Researcher: The target is a Phage-Barnase-EndoU-ColicinE5/D-RelE like nuclease 3 domain-containing protein from Thermaceae, possibly just one domain of it.

Its sequence is: MKLRSSLAIQDKIRQKHQVRLYEVAEAIRDPRRYTRRVEIEAEGTVYIIVGKTKSGRLLRVVYIAKKNGNWLKTALDAYPRDRKMYNRK

The starting minibinder, of 65 residues, is: DPPPPDDDDDDPNTYTLRITFTADGPTITANDYTGATAIAYLRDWLGPDPELLRWILRIIRRRAQ

In silico complex, binder last:
Amino acid sequence: MKLRSSLAIQDKIRQKHQVRLYEVAEAIRDPRRYTRRVEIEAEGTVYIIVGKTKSGRLLRVVYIAKKNGNWLKTALDAYPRDRKMYNRK
Amino acid sequence: DPPPPDDDDDDPNTYTLRITFTADGPTITANDYTGATAIAYLRDWLGPDPELLRWILRIIRRRAQ
Repeated sequence: MKLRSSLAIQDKIRQKHQVRLYEVAEAIRDPRRYTRRVEIEAEGTVYIIVGKTKSGRLLRVVYIAKKNGNWLKTALDAYPRDRKMYNRK
Repeated sequence: DPPPPDDDDDDPNTYTLRITFTADGPTITANDYTGATAIAYLRDWLGPDPELLRWILRIIRRRAQ
């Protein structure tokens, strides 16, 4: 899966959440990831992924899948609710 | 809206909410919620992420007018 991101999004997640793009890529590929999708008719699909980086950091990653590609919206440390869902196995 | 044929497969931990649009506004397929009820259900679904909710609601409001 190819994930696109603007410089503004990259700066935001680094400055506000201390998240790098390589961590996003690792979290998305976590085989134990927990995924919620919101399909919006004729607009695209919002993906909300809760997954672990190789260092063990649990991230919440949000991107939108559109006809022109997959676009990163944000990435940050998982909320307590996200962590609870991820740890349920 | 055709999904792209990429490496994403349905995995057992993937959950999907579908929003469609009728003359009466957005409908959530699983429970046929409409109007304010659909928005409340979407908010619970997204969790504590106000920026994401606001962004999605902007799309919904544009389509519902």

Where do they meet?

Modeller: The site centres on the target's sheet. The binder's first strand pairs with the target backbone from T35 to E41, while its two helices cover a hydrophobic patch, including target V38, I40, V46, I48 and V62, with a charged rim. All the structures and binding effects here come from computation, not measurement. Residues belong to the binder unless I mark them as the target's, and each mutant is built on and compared with the incumbent, the best design so far.

Researcher: What does I59->S do, in the second helix?

Modeller: It ranks lower. I59 rests against target I40 and E43, whereas the serine mutant cannot be placed reliably on the target. A small polar side chain probably leaves that edge of the patch uncovered.

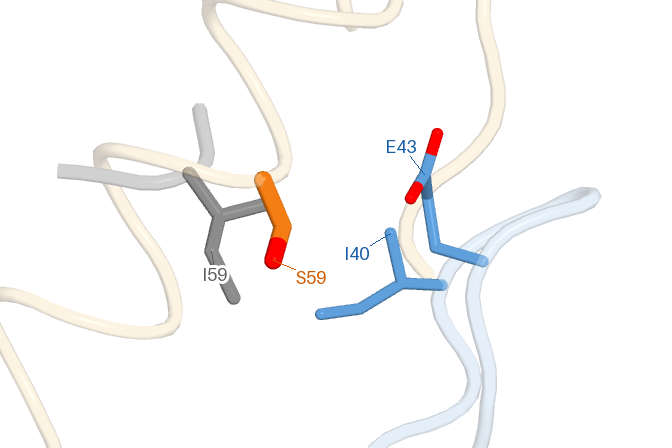
I59->S beside target I40 and E43, with the old side chain gray, the new one orange and target residues blue. Throughout, dashed lines are the polar contacts of just the one model drawn; the text goes by what most predictions agree on, which may be fewer bonds.

Researcher: And P48->V, in the loop between the helices?

Modeller: That comes out behind in the prediction. P48 lies against target Y79 and hydrogen-bonds to it through the backbone. With valine, the binding geometry is uncertain. Proline restricts the backbone, so it may help hold this loop in shape.

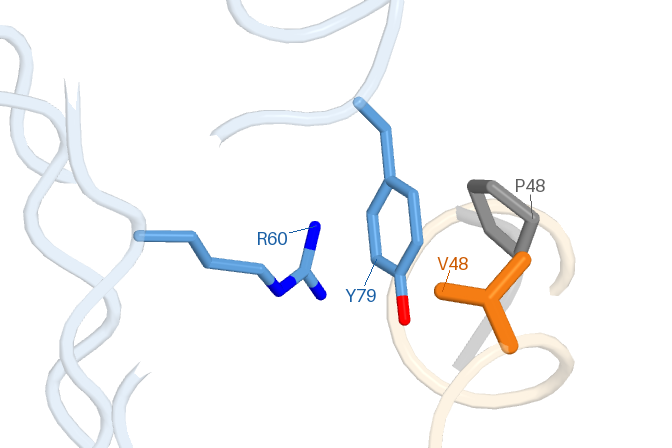
P48->V, with target R60 and Y79.

Researcher: How about W55->Y, in the second helix?

Modeller: It ranks higher and becomes the incumbent. Tryptophan touches target V46, I64 and K73; tyrosine keeps the latter two, and L17 gains contact with target V38. A smaller ring with a hydroxyl may suit this boundary between hydrophobic and charged surface.

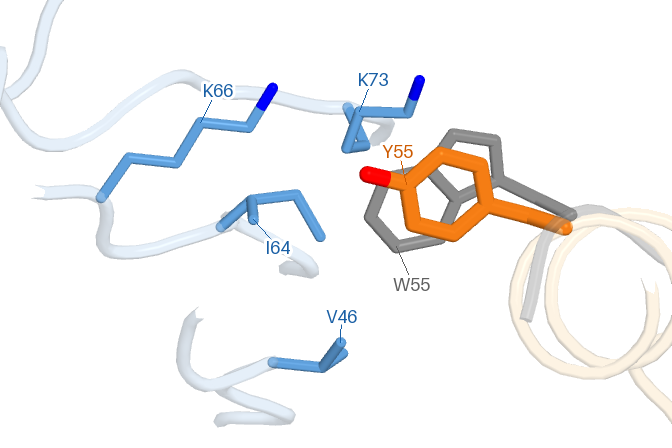
W55->Y among target V46, I64, K66 and K73.

Researcher: What happens with D49->L, in the loop between the helices?

Modeller: The mutant ranks far lower. D49 forms a salt bridge with target R60, which leucine cannot do, and no dependable arrangement of the complex emerges. The likely cost is losing that arginine's negative partner.

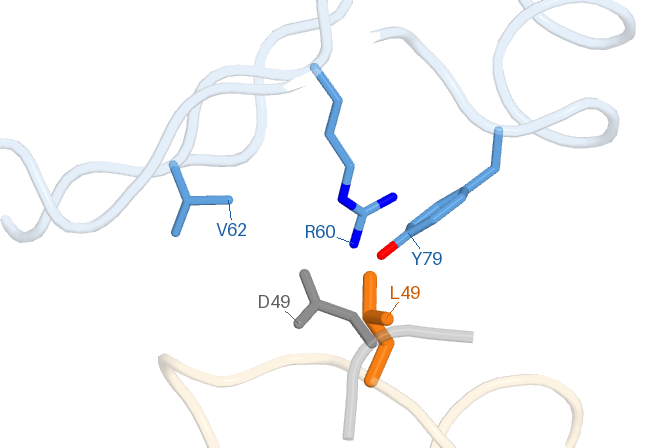
D49->L laid onto the earlier design's pose, near target R60, V62 and Y79.

Researcher: And I56->Q, in the second helix?

Modeller: It comes out far behind. I56 sits against target I40 and V46, and the mutant's placement is unclear. Glutamine would bring an amide onto a greasy surface, presumably giving up water without finding hydrogen-bond partners.

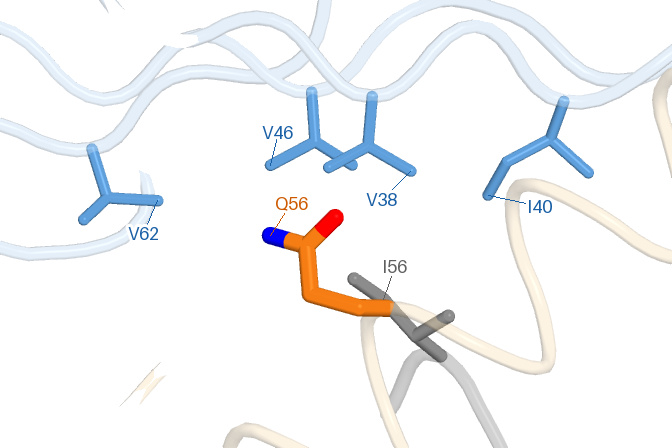
I56->Q overlaid on the earlier design's pose, with target V38, I40, V46 and V62.

Researcher: What about L17->E in the first strand, together with R63->Y in the second helix?

Modeller: The pair ranks far lower. L17 makes backbone hydrogen bonds with target R37 and E39 and touches target V38. R63 forms a salt bridge with target E43 and bonds to the backbone of target E41. The mutant has no trustworthy pose. A charge beside the hydrophobic patch or the missing salt bridge could be responsible; the swaps aren't separated.

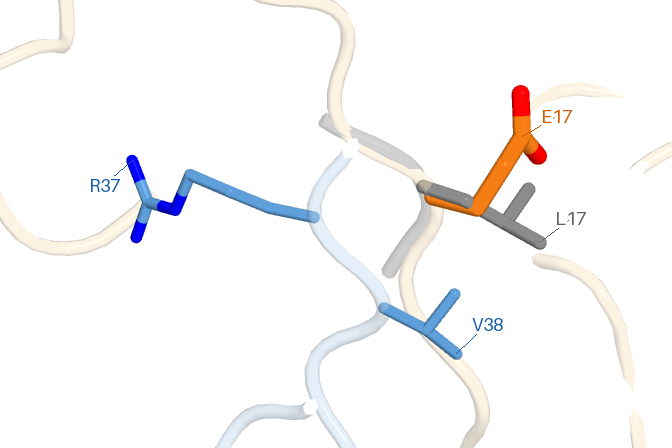
L17->E next to target R37 and V38.

Researcher: How does A30->R, in a loop, fare?

Modeller: It ranks far higher and joins Y55 in the incumbent. Neither alanine nor arginine makes lasting contact with the target. Elsewhere, T20 gains a hydrogen bond to target E41, while L17, I19 and L52 lose packing against target V38, I40 and V46, respectively. These contacts don't explain so large a gain.

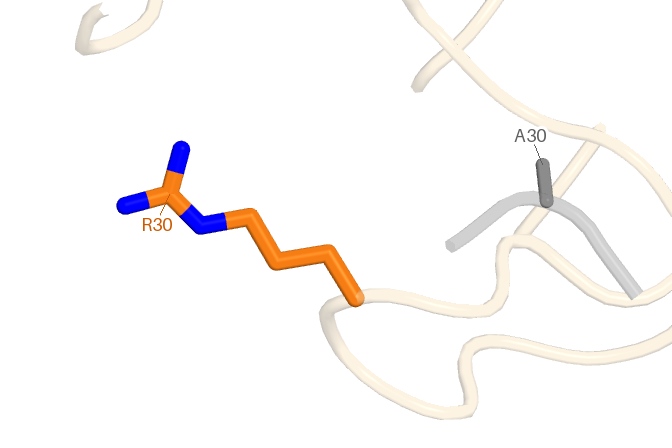
A30->R, with the old binder laid onto the new pose and no target residue close enough to draw.

Researcher: Then W45->Q in the first helix, with L52->M in the second?

Modeller: That mutant ranks lower. Glutamine keeps the backbone hydrogen bond to target R36 but loses tryptophan's packing against target R36, R37 and V38. Methionine touches target I48 and V62 just as leucine does. The missing ring is the more obvious suspect, though neither swap is isolated.

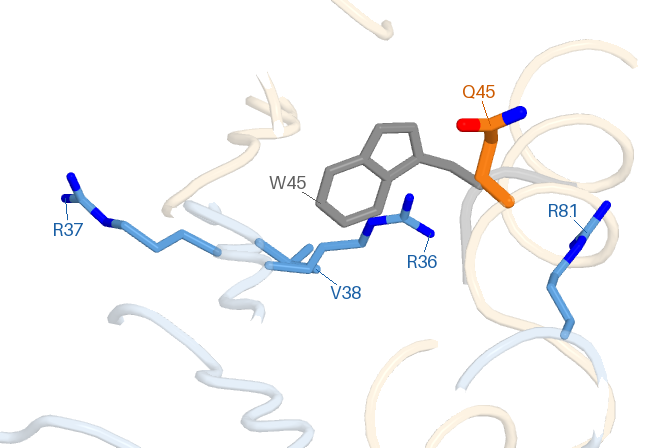
W45->Q, with target R36, R37, V38 and R81.

Researcher: What of Y15->S in the first strand, plus R63->V in the second helix?

Modeller: They come out ahead, and both are carried forward. Serine gives up contact with target Y34 but preserves the backbone pairing with target T35 and R37. Valine loses the salt bridge that R63 makes with target E41 at this stage, and only grazes target E41 and E43. L46 gains a backbone hydrogen bond to target R36. Smaller side chains may let the binder settle differently, but neither swap can take the credit alone.

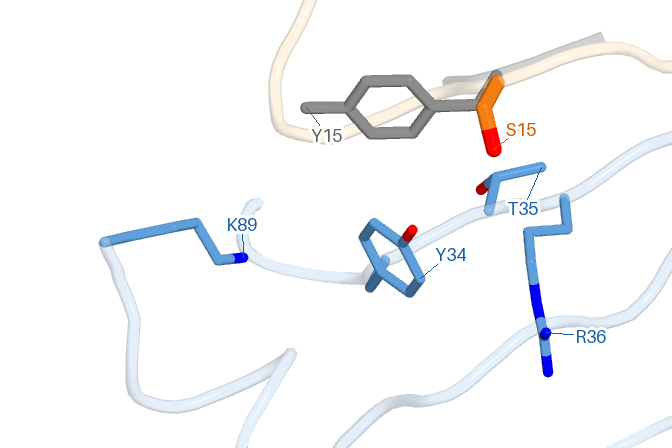
Y15->S near target Y34, T35, R36 and K89.

Researcher: What does W45->F do on its own?

Modeller: It ranks far lower. Phenylalanine retains tryptophan's contacts with target R36 and V38 and adds target R37, yet L46 loses its bond to target R36 and F21 its packing against target E41. The local contacts don't account for the drop. Since the glutamine mutant also trails, tryptophan's larger ring may matter for seating this helix.

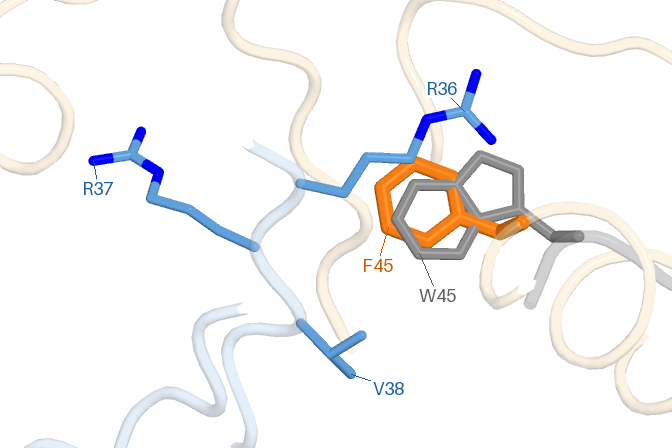
W45->F against target R36, R37 and V38.

Researcher: And W45->F combined with T14->V, in the first strand?

Modeller: This comes out far behind too. T14 touches target T35, and valine reaches target R37 as well. Phenylalanine makes the same contacts as before, and the L46 bond again disappears. The extra strand packing brings no evident rescue.

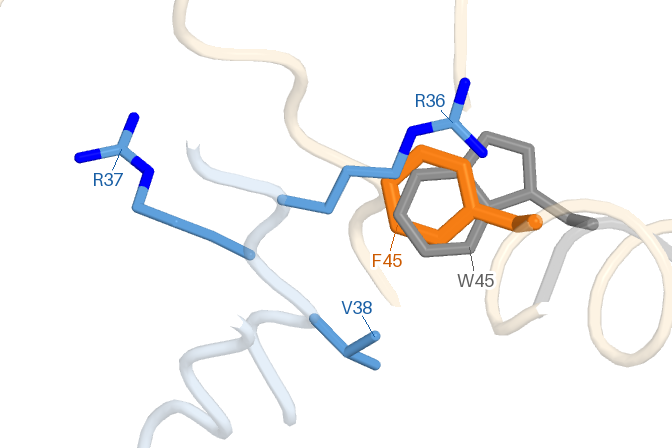
W45->F in the mutant also carrying T14->V, with target R36, R37 and V38.

Researcher: How about Y33->R in a loop, with D44->N in the first helix?

Modeller: Together they rank far lower. Position 33 has no persistent target contact either way. D44 only brushes target R81, while asparagine makes a backbone hydrogen bond to it. However, L42 loses contact with target V38, and L46 its bond to target R36. The helix may shift, through either swap.

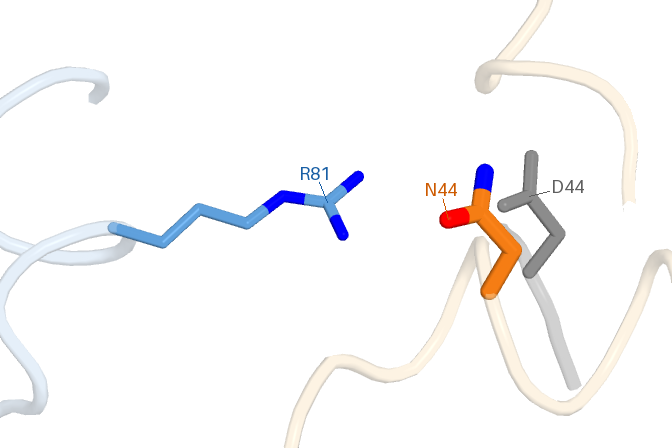
D44->N beside target R81.

Researcher: Suppose D44->N comes with the loop swap G35->I instead?

Modeller: The prediction puts that far behind. Neither residue at 35 engages the target steadily. N44 hydrogen-bonds to target R81 through backbone and side chain, but the same L42 and L46 contacts vanish. Isoleucine might strain a loop suited to glycine, although the asparagine could also be at fault.

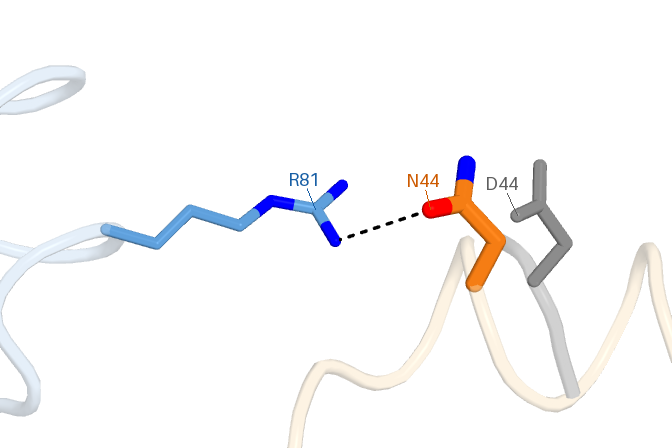
D44->N in the mutant also carrying G35->I, with target R81.

Researcher: What happens with R18->K, in the first strand?

Modeller: It ranks about level, so the incumbent keeps arginine. Lysine still lies against target E39, losing both the salt bridge to it and the close approach to positively charged target R37. The lost attraction and the relieved repulsion may cancel.

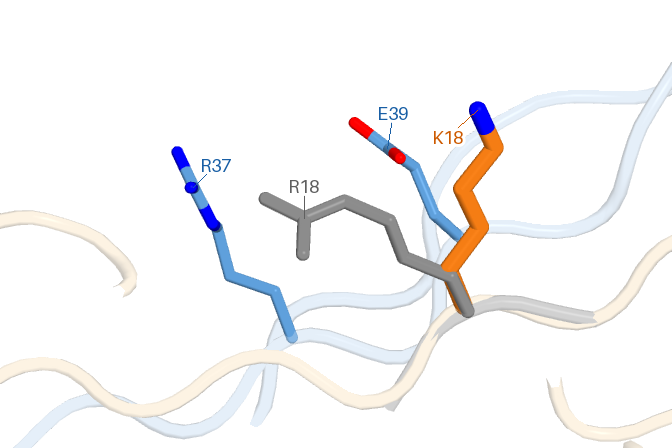
R18->K, with target R37 and E39.

Researcher: And D44->N together with W45->F?

Modeller: That pair ranks lower. N44 hydrogen-bonds to target R81 and F45 contacts target R36, R37 and V38, while L46 loses its bond. The deficit is smaller than with W45->F alone, so asparagine may compensate partly in this setting.

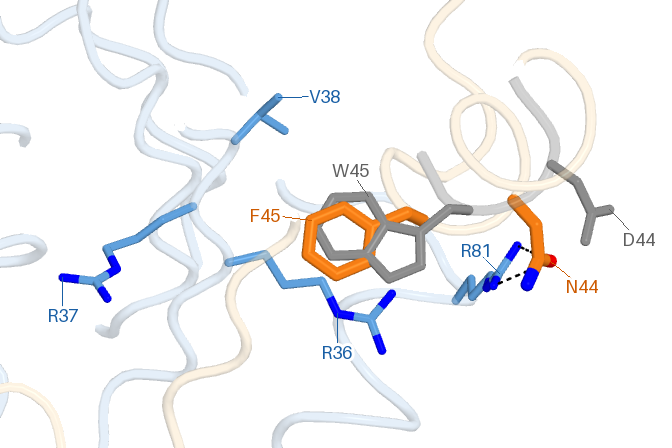
W45->F and D44->N near target R36, R37, V38 and R81.

Researcher: What about W45->F with V63->L, near the end of the second helix?

Modeller: It comes out far behind. Leucine, like valine, only skims target E41 and E43, adding a faint touch on target I40. Phenylalanine repeats its earlier contacts, again without the L46 bond. The result resembles W45->F alone and says little about leucine.

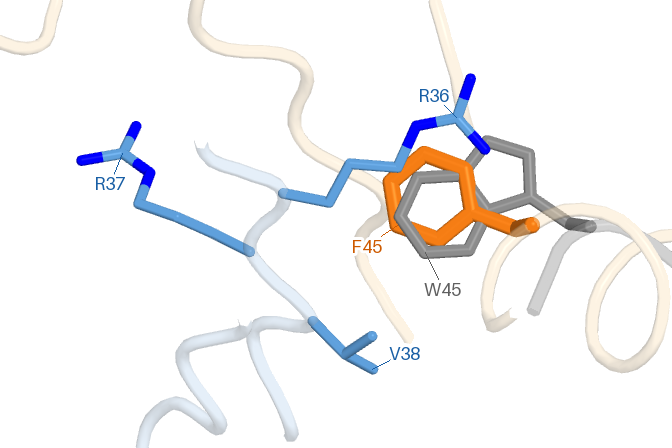
W45->F in the mutant also carrying V63->L, with target R36, R37 and V38.

Researcher: How does L17->F fare, in the first strand?

Modeller: It ranks far lower. The backbone pairing with target R37 and E39 survives and the ring adds contact with target V38, but L46 loses its bond to target R36. The bulkier side chain may disturb how strand and helix fit together.

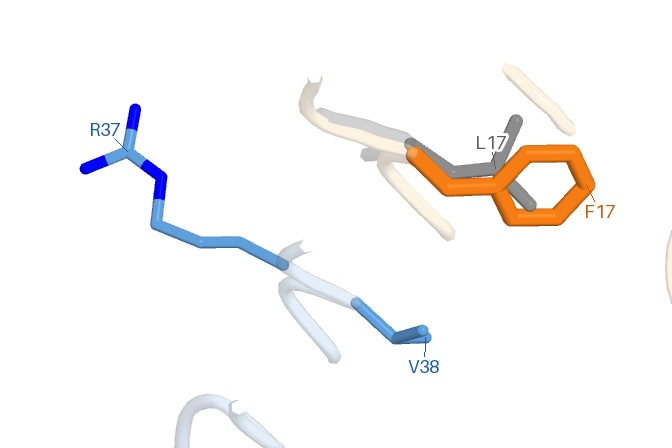
L17->F beside target R37 and V38.

Researcher: And T14->V with the loop swap T34->P?

Modeller: This mutant comes out far behind. Valine again adds target R37 to its contact with target T35, while position 34 makes no stable target contact before or after. L42 and L46 lose their contacts with target V38 and R36, respectively. Proline may distort the loop leading into the first helix, but neither swap appears alone.

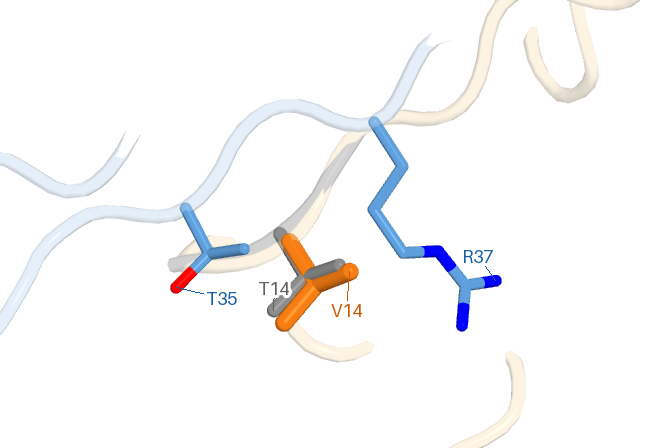
T14->V, with target T35 and R37.

Researcher: Which design is best overall?

Modeller: The one carrying W55->Y, A30->R, Y15->S and R63->V. It ranks far higher than the start, and its interface is predicted with confidence.

Its sequence is: DPPPPDDDDDDPNTSTLRITFTADGPTITRNDYTGATAIAYLRDWLGPDPELLRYILRIIRRVAQ

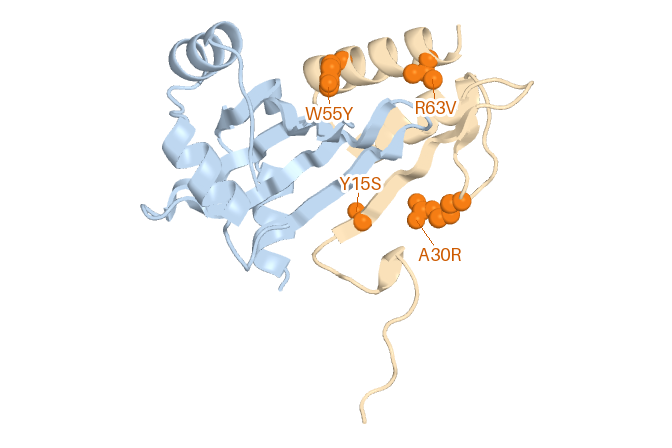
The whole final complex, with the target pale blue, the binder pale orange and side chains that differ from the start as orange spheres.

Researcher: So what does this target want from a binder?

Modeller: The predictions favor a strand, running roughly from N13 to F21, whose backbone pairs with target T35, R37, E39 and E41. Serine suffices at 15, and arginine or lysine serves at 18. At 17, leucine is preferred to a bulky ring, and possibly to a negative charge.

Over the hydrophobic patch, they favor nonpolar side chains: I19 and L42 on target V38, F21 and I59 on target I40, L52 on target I48 and V62, and I56 on target V46. Ring preference depends on position, with tryptophan at 45, against target R36 and V38, and tyrosine at 55, beside target K73. Around the rim, D49, E51 and R62 pair with the opposite charges of target R60, K12 and E43, though only the first pair is probed by a swap. Position 63 can do without its salt bridge, and arginine is favored at 30 for reasons the contacts leave open.

The predictions argue against polar residues at 56 and 59, a hydrophobic replacement for D49, and giving up P48 or W45. Added contacts alone are a poor guide: several mutants gain some and still rank lower, while losing the backbone bond between L46 and target R36. That is only an association, but it suggests avoiding swaps that unsettle the first helix.